Student: This site on a Flavobacteriales thioesterase mixes greasy helical side chains with an exposed strand edge and an acidic loop. How can a binder cover the oily parts without stranding polar groups away from water? I have a 68-residue minibinder to start from.

Target sequence: MSFVYHANYVKYFEMGRISWLRNLGFSYKEMEEQGILLPVIELKINFRQSARFDDELTLLTKLIKKPSYTIEFKYEIFKKEEIITFGYTKLIFIKSSNNKPIRCPLNILEAINLEP

Starting binder: MELDLEGYEKIEVDGETYYWSPDNPNFVAQPVKDKDGNPAYKIILLPDESLRDKEAVRERLRKLRAKQ

Folding the sequences together gives this model.
Amino acid sequence: MSFVYHANYVKYFEMGRISWLRNLGFSYKEMEEQGILLPVIELKINFRQSARFDDELTLLTKLIKKPSYTIEFKYEIFKKEEIITFGYTKLIFIKSSNNKPIRCPLNILEAINLEP
Amino acid sequence: MELDLEGYEKIEVDGETYYWSPDNPNFVAQPVKDKDGNPAYKIILLPDESLRDKEAVRERLRKLRAKQ
């Protein structure tokens, strides 16, 4: 099979947002150890062009807006200069002890506000 | 810039460093910057579980670079 399974794009998006948090100085693993989960509650993918094994792609991950109980990312995947896939995820902050929603931690909000 | 994800390993091919994980074997990644200087990633899509070890991935990357 020469075409990539569409489900693999979810793995690419996950790497993108985890790395986005790490670039702000936050570890997804450490958040989970502190009792904060960040499950995906919405996923949207728009496929405009297929990708093949051995293709070289560029993944961009961007925050859509200031987080609240949720954090929303958009994803753009390029093959060379042409965008081939758009992605979107909405995640929700959950306290693991009772599975109740919580607001985005203040330290994360402060880091976002300090970014140019 | 290095990819700082638990479980990712470095693969060196002809002076290029790639990051790969046996737990997510379907791609390799290289951190880069977009046109605005923001973090981004180049990813090379790999076949599924048939490339189950680092040496097989390195050899495939070597062959891909030889075609360029």

Tutor: We can examine that one swap at a time. The structures and binding effects here are all computed, not measured. Initially, the binder's strand from Tyr41 to Leu45 pairs with the target's backbone at Leu59, Leu57, Asp55 and Asp54, while the binder's Phe27 rests against a target helix.

Student: The first trial is p.Asp34Asn, in the binder's third strand. The aspartate only grazes the target's Leu60 and Lys62. What happens?

Tutor: Predicted binding is about the same. Asn34 finds no lasting partner, although the binder's Pro39 gains a backbone hydrogen bond to the target's Thr61. The charge seems dispensable, and we keep the starting design.

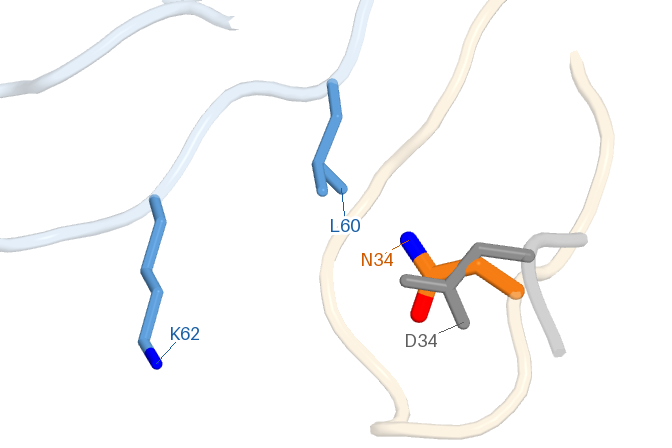
The p.Asp34Asn swap near the target's Leu60 and Lys62, with the old side chain gray, the new one orange and target residues blue. Only one of the repeated predictions is pictured each time, with dashes for its possible hydrogen bonds; only those that persist from model to model count as bonds in the text.

Student: What about p.Leu64Tyr? That leucine, on the binder's helix, lies against the target's Asp54.

Tutor: Predicted binding is weaker. Tyr64 hydrogen-bonds to the target's Glu56, but no longer rests on Asp54, and the binder's Ile44 loses touch with both acids. The large ring may disturb more than its bond repays.

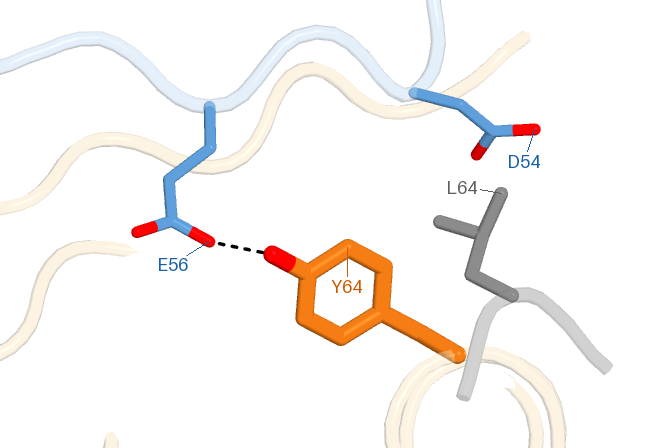
The p.Leu64Tyr swap beside the target's Asp54 and Glu56.

Student: And p.Phe27Thr, in the third strand, where the ring covers the target's Tyr12 and Met15?

Tutor: That weakens predicted binding. Thr27 touches Tyr12 and hydrogen-bonds to it, but gives up Met15. A small polar side chain probably cannot replace the ring's broad hydrophobic cover.

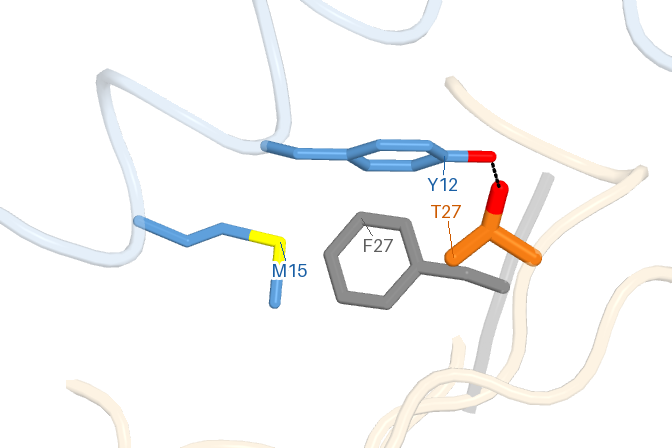
The p.Phe27Thr swap with the target's Tyr12 and Met15.

Student: On the binder's helix, Arg60 forms a salt bridge with the target's Asp54. How does p.Arg60Asn fare?

Tutor: The prediction is for weaker binding. Asn60 makes no stable contact, and the binder's Ile44 and Leu64 also lose Asp54. Arginine's reach and positive charge likely help hold the binder against this acidic loop.

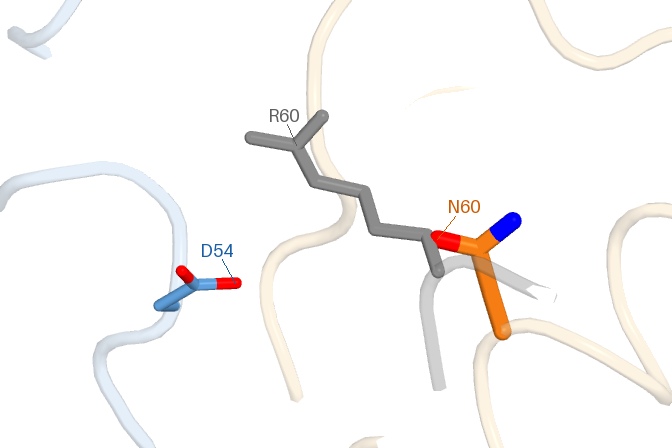
The p.Arg60Asn swap near the target's Asp54.

Student: Then p.Ile44Val, in the pairing strand. The isoleucine touches the target's Asp54 and Glu56.

Tutor: Predicted binding hardly changes. Val44 keeps Asp54 and loses Glu56, suggesting the extra carbon contributes little. The starting design is still the best design so far.

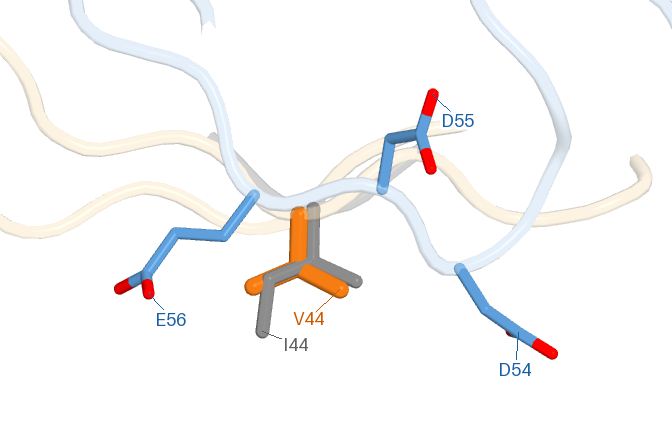
The p.Ile44Val swap alongside the target's Asp54, Asp55 and Glu56.

Student: Next door is p.Leu45His. The leucine nestles among the target's Val4, Tyr12 and Leu57, with backbone hydrogen bonds to Asp54 and Asp55.

Tutor: Predicted binding is stronger, and this becomes the best design so far. His45 contacts the target's Val4, Asn8 and Phe53 and hydrogen-bonds to Tyr12, keeping the backbone bond to Asp54. The binder's Gln68 also gains a bond to the target's Glu56. A compact ring with polar nitrogens plausibly suits this partly oily, partly polar pocket.

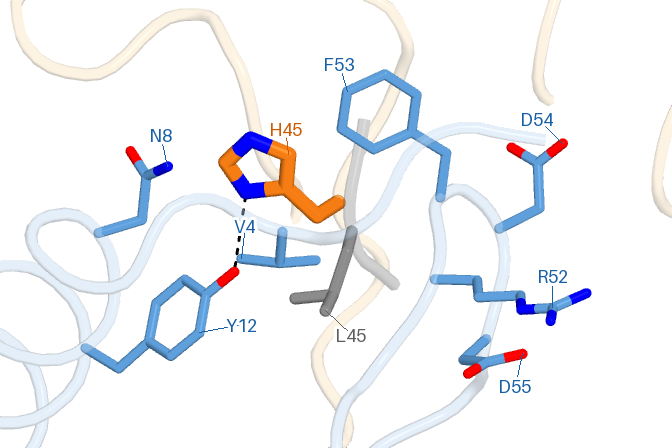
The p.Leu45His swap among the target's Val4, Asn8, Tyr12, Phe53 and Asp54.

Student: With His45 in place, what does p.Leu64His do? The leucine's partner is still the target's Asp54.

Tutor: It strengthens predicted binding, so both histidines go forward. His64 lies against the target's Asp54 and Glu56 and hydrogen-bonds to both. It apparently has the size and geometry to engage the pair, which tyrosine did not manage.

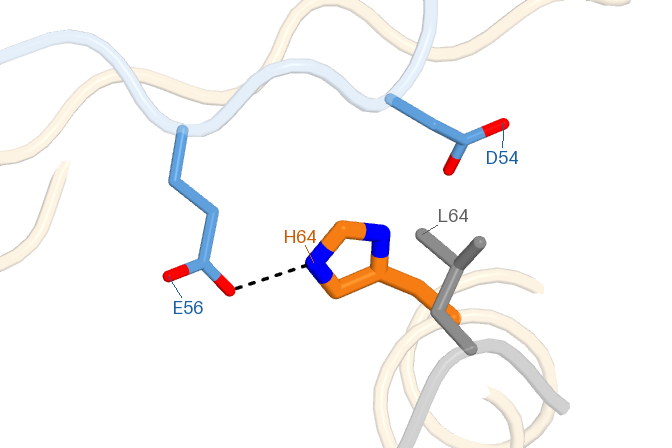
The p.Leu64His swap with the target's Asp54 and Glu56.

Student: Now p.His45Phe. The histidine touches the target's Val4, Asn8 and Phe53 and bonds to Tyr12.

Tutor: Predicted binding is much weaker. Phe45 retains Val4, Phe53 and the backbone bond, but loses Asn8 and the Tyr12 bond. Farther away, the binder's Glu6 loses hydrogen bonds to the target's Ser27, Tyr28 and Lys29. Being aromatic seems insufficient in this pocket.

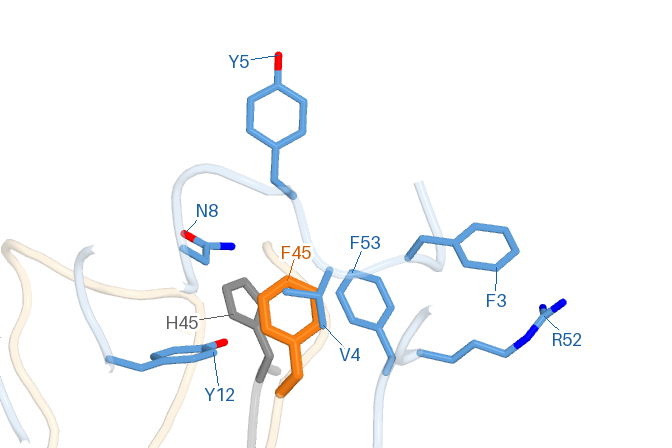
The p.His45Phe swap amid the target's Val4, Asn8, Tyr12 and Phe53.

Student: In the binder's opening loop, Asp4 just brushes the target's Arg22. What follows from p.Asp4Ser?

Tutor: No real change in predicted binding. Ser4 has no consistent partner, and the aspartate was probably too loosely engaged to be missed. Asp4 stays.

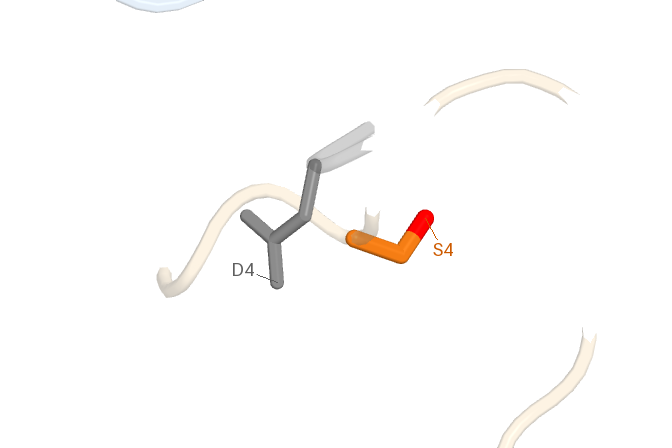
The p.Asp4Ser swap, with no target residue near enough to be drawn.

Student: And p.Met1Tyr at the tip of that loop? The methionine leans on the target's Arg22 and Gly25.

Tutor: Predicted binding stays about level. Tyr1 leaves those residues and only skims the target's Asn23. A chain end is often mobile, which may make its contacts cheap to lose. We keep Met1.

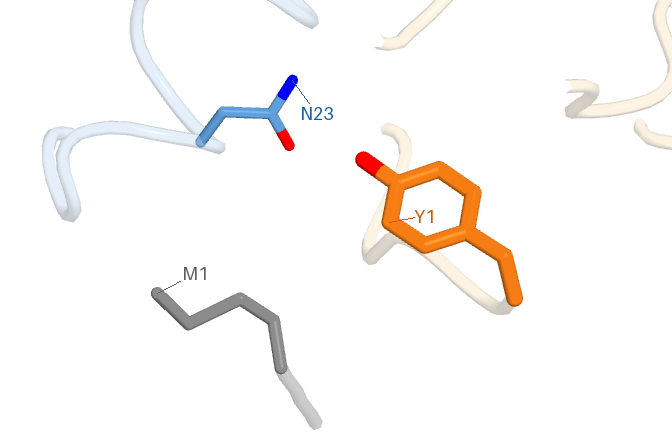
The p.Met1Tyr swap near the target's Asn23, with the old binder overlaid on the new pose.

Student: What of p.His45Tyr? It replaces the histidine that meets the target's Val4, Asn8, Phe53 and Tyr12 with a ring bearing a hydroxyl.

Tutor: Binding is predicted to be far weaker. Like phenylalanine, Tyr45 keeps Val4 and Phe53 but misses Asn8 and the Tyr12 bond. Leucine lacked that bond too, so I infer that histidine wins by placing a polar atom correctly within a small ring.

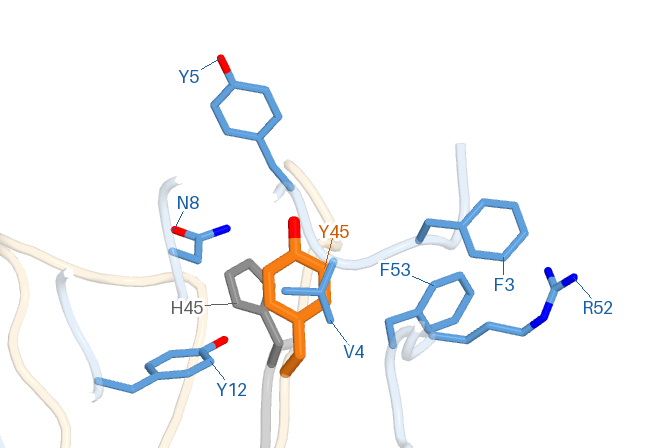
The p.His45Tyr swap amid the target's Val4, Asn8, Tyr12 and Phe53.

Student: Just beyond the pairing strand, the binder's Pro47 rests on the target's Phe53. How about p.Pro47Val?

Tutor: Predicted binding is essentially unchanged. Val47 hardly reaches Phe53, but the binder's Asp48 now does, and its Lys67 forms a salt bridge with the target's Asp54. These gains may offset the loss. Pro47 remains.

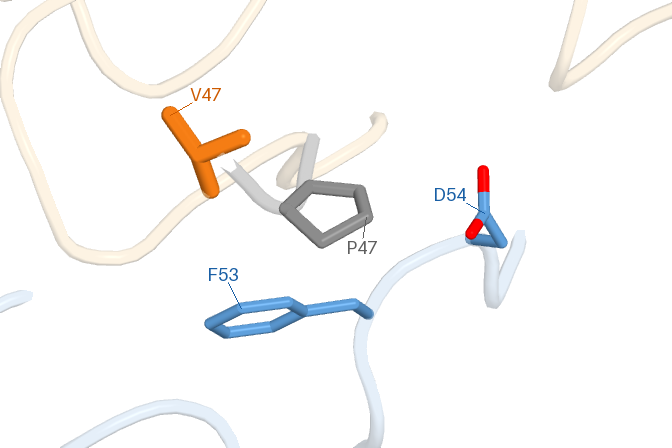
The p.Pro47Val swap near the target's Phe53 and Asp54.

Student: Take p.Tyr41Phe in the pairing strand. The tyrosine covers the target's Met15 and Ser19, hydrogen-bonds to Ser19, and pairs its backbone with Leu59.

Tutor: That makes little difference to predicted binding. Phe41 preserves the packing and backbone pairing without the Ser19 bond, so the hydroxyl looks optional. Tyr41 is retained.

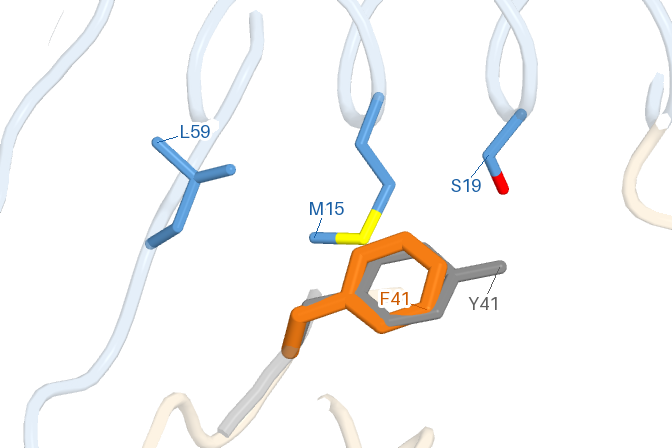
The p.Tyr41Phe swap with the target's Met15, Ser19 and Leu59.

Student: What about p.Glu6Tyr in the opening loop? The glutamate now touches the target's Ser27 and Lys29, hydrogen-bonding to Ser27 and the backbone of Tyr28 and Lys29.

Tutor: Predicted binding comes out about the same, so Glu6 stays. Tyr6 keeps only the contact with Lys29. The contacts don't explain why losing those bonds costs so little.

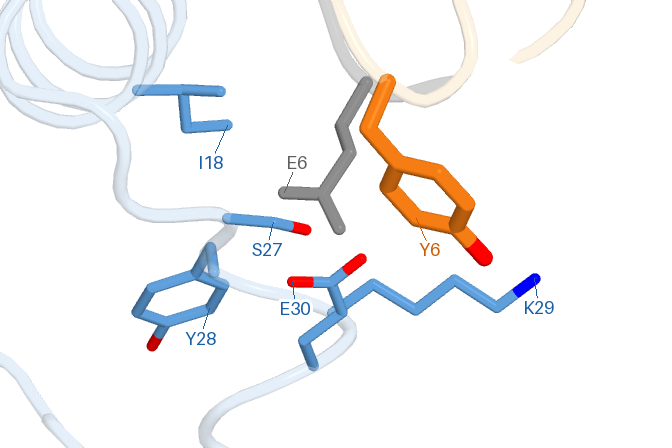
The p.Glu6Tyr swap near the target's Ser27, Tyr28 and Lys29.

Student: Then p.Leu46Asn, in the loop after the pairing strand, where the leucine makes only glancing contact with the target's Asp54.

Tutor: Predicted binding holds steady. Asn46 hydrogen-bonds to Asp54 while the binder's His64 loses its own bond there, perhaps an even trade. The design with both histidines and Leu46 remains the best design so far.

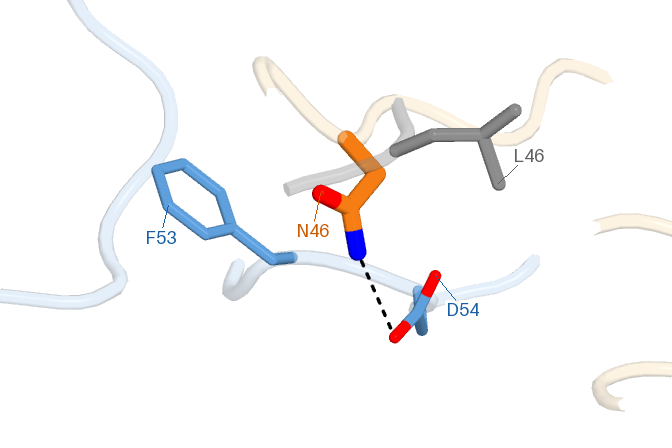
The p.Leu46Asn swap beside the target's Phe53 and Asp54.

Student: In the opening loop, Leu5 lies over the target's Met15 and Ser19. What does p.Leu5Gln give?

Tutor: Stronger predicted binding, and Gln5 is carried forward. The glutamine itself only brushes the target's Arg22, Ser27 and Lys29. However, the binder's Leu3 takes over Met15 and Ser19, and its Glu6 gains the target's Ile18. The benefit probably comes from the loop settling differently, with another leucine covering the oily patch.

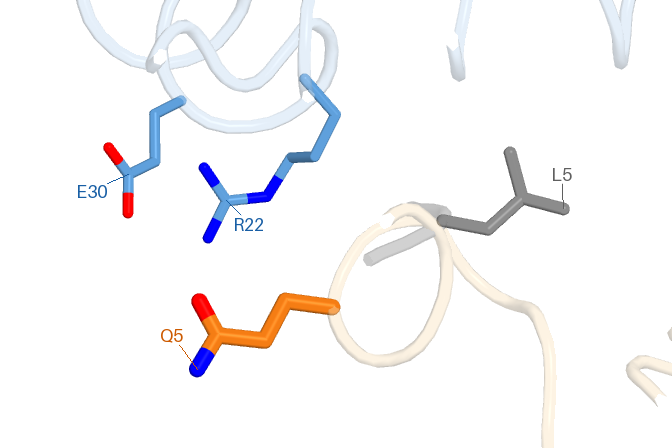
The p.Leu5Gln swap near the target's Arg22 and Glu30, with the old binder overlaid on the new pose.

Student: Suppose p.Glu6Tyr is made on this background. The glutamate now touches the target's Ile18, Arg22, Ser27 and Tyr28, forms a salt bridge with Arg22, and hydrogen-bonds to Ser27 and the Tyr28 and Lys29 backbone.

Tutor: This time predicted binding is weaker. Tyr6 rests against Ile18, Arg22 and Tyr28 but makes none of those polar links. The salt bridge, absent in the earlier trial, may explain the difference. A swap's effect can depend on its neighbors.

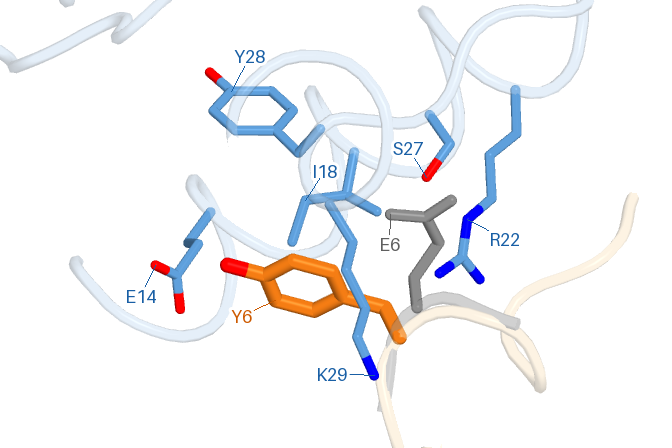
The p.Glu6Tyr swap among the target's Ile18, Arg22, Ser27, Tyr28 and Lys29.

Student: And p.His64Ile, replacing the helix histidine that touches and bonds to the target's Asp54 and Glu56?

Tutor: Predicted binding becomes much weaker. Ile64 touches only Asp54 and, like the original leucine, cannot hydrogen-bond through its side chain. The binder's distant Glu6 also loses some contacts. The acids seem to favor a well-fitted donor over a hydrocarbon.

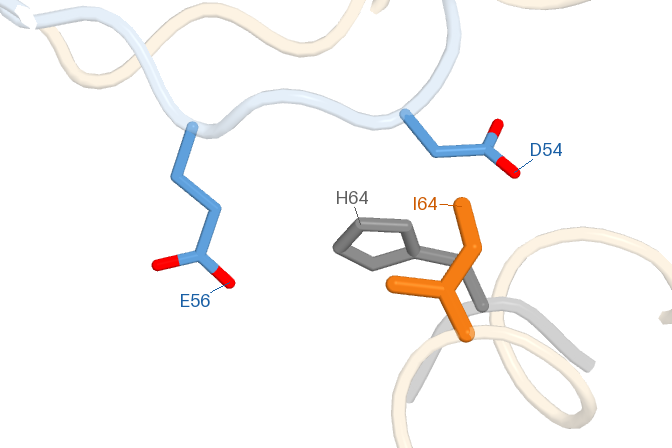
The p.His64Ile swap beside the target's Asp54 and Glu56.

Student: How about p.Tyr8Leu? This loop tyrosine on the binder sits against the target's Met15.

Tutor: The result is far weaker predicted binding. Leu8 makes no lasting contact with the target. Aromatic rings pair well with methionine, and this one may also brace the binder's loop, though the lost contact alone hardly explains so large a drop.

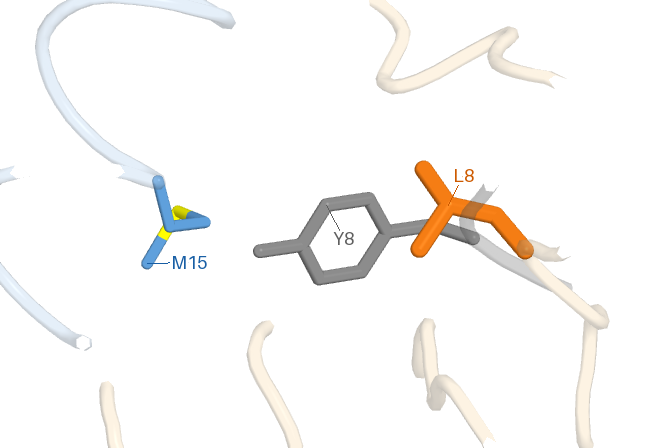
The p.Tyr8Leu swap near the target's Met15.

Student: Which design comes out best overall?

Tutor: The one carrying p.Leu5Gln + p.Leu45His + p.Leu64His. Its predicted binding is far stronger than the starting design's, and its interface is modelled with confidence.

Final binder: MELDQEGYEKIEVDGETYYWSPDNPNFVAQPVKDKDGNPAYKIIHLPDESLRDKEAVRERLRKHRAKQ

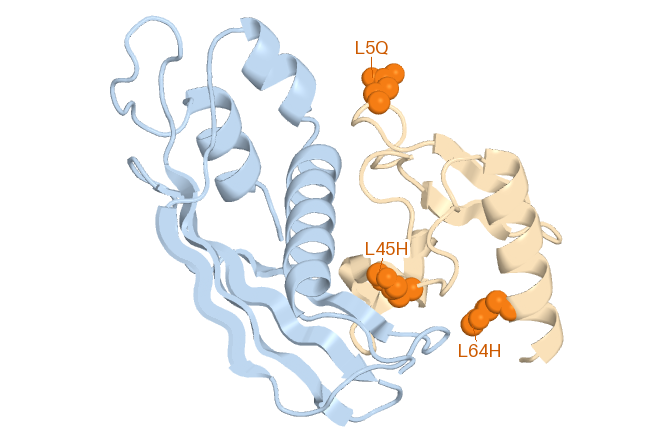
The whole final complex, with the target pale blue, the binder pale orange and the side chains that differ from the start as orange spheres.

Student: So what does this target want from a binder?

Tutor: The predictions favor a strand paired with the target's backbone at Leu59, Leu57 and Asp54, with hydrophobic cover over its Tyr12 and Met15. That means keeping rings at binder positions 8 and 27, while either tyrosine or phenylalanine serves at 41.

They favor histidine at binder position 45, bonding to the target's Tyr12. For the acidic Asp54 and Glu56, they favor the binder's Arg60 and His64. In the opening loop, they prefer glutamine to leucine at 5, with Leu3 covering the target's Met15 and Glu6 engaging its Arg22 and Ser27 region.

They argue against larger rings at binder position 45, hydrocarbons or tyrosine at 64, a short neutral residue at 60, and giving up the rings at 8 or 27. Binder positions 1, 4, 34, 44, 46 and 47 tolerate the swaps tried, with no clear predicted gain.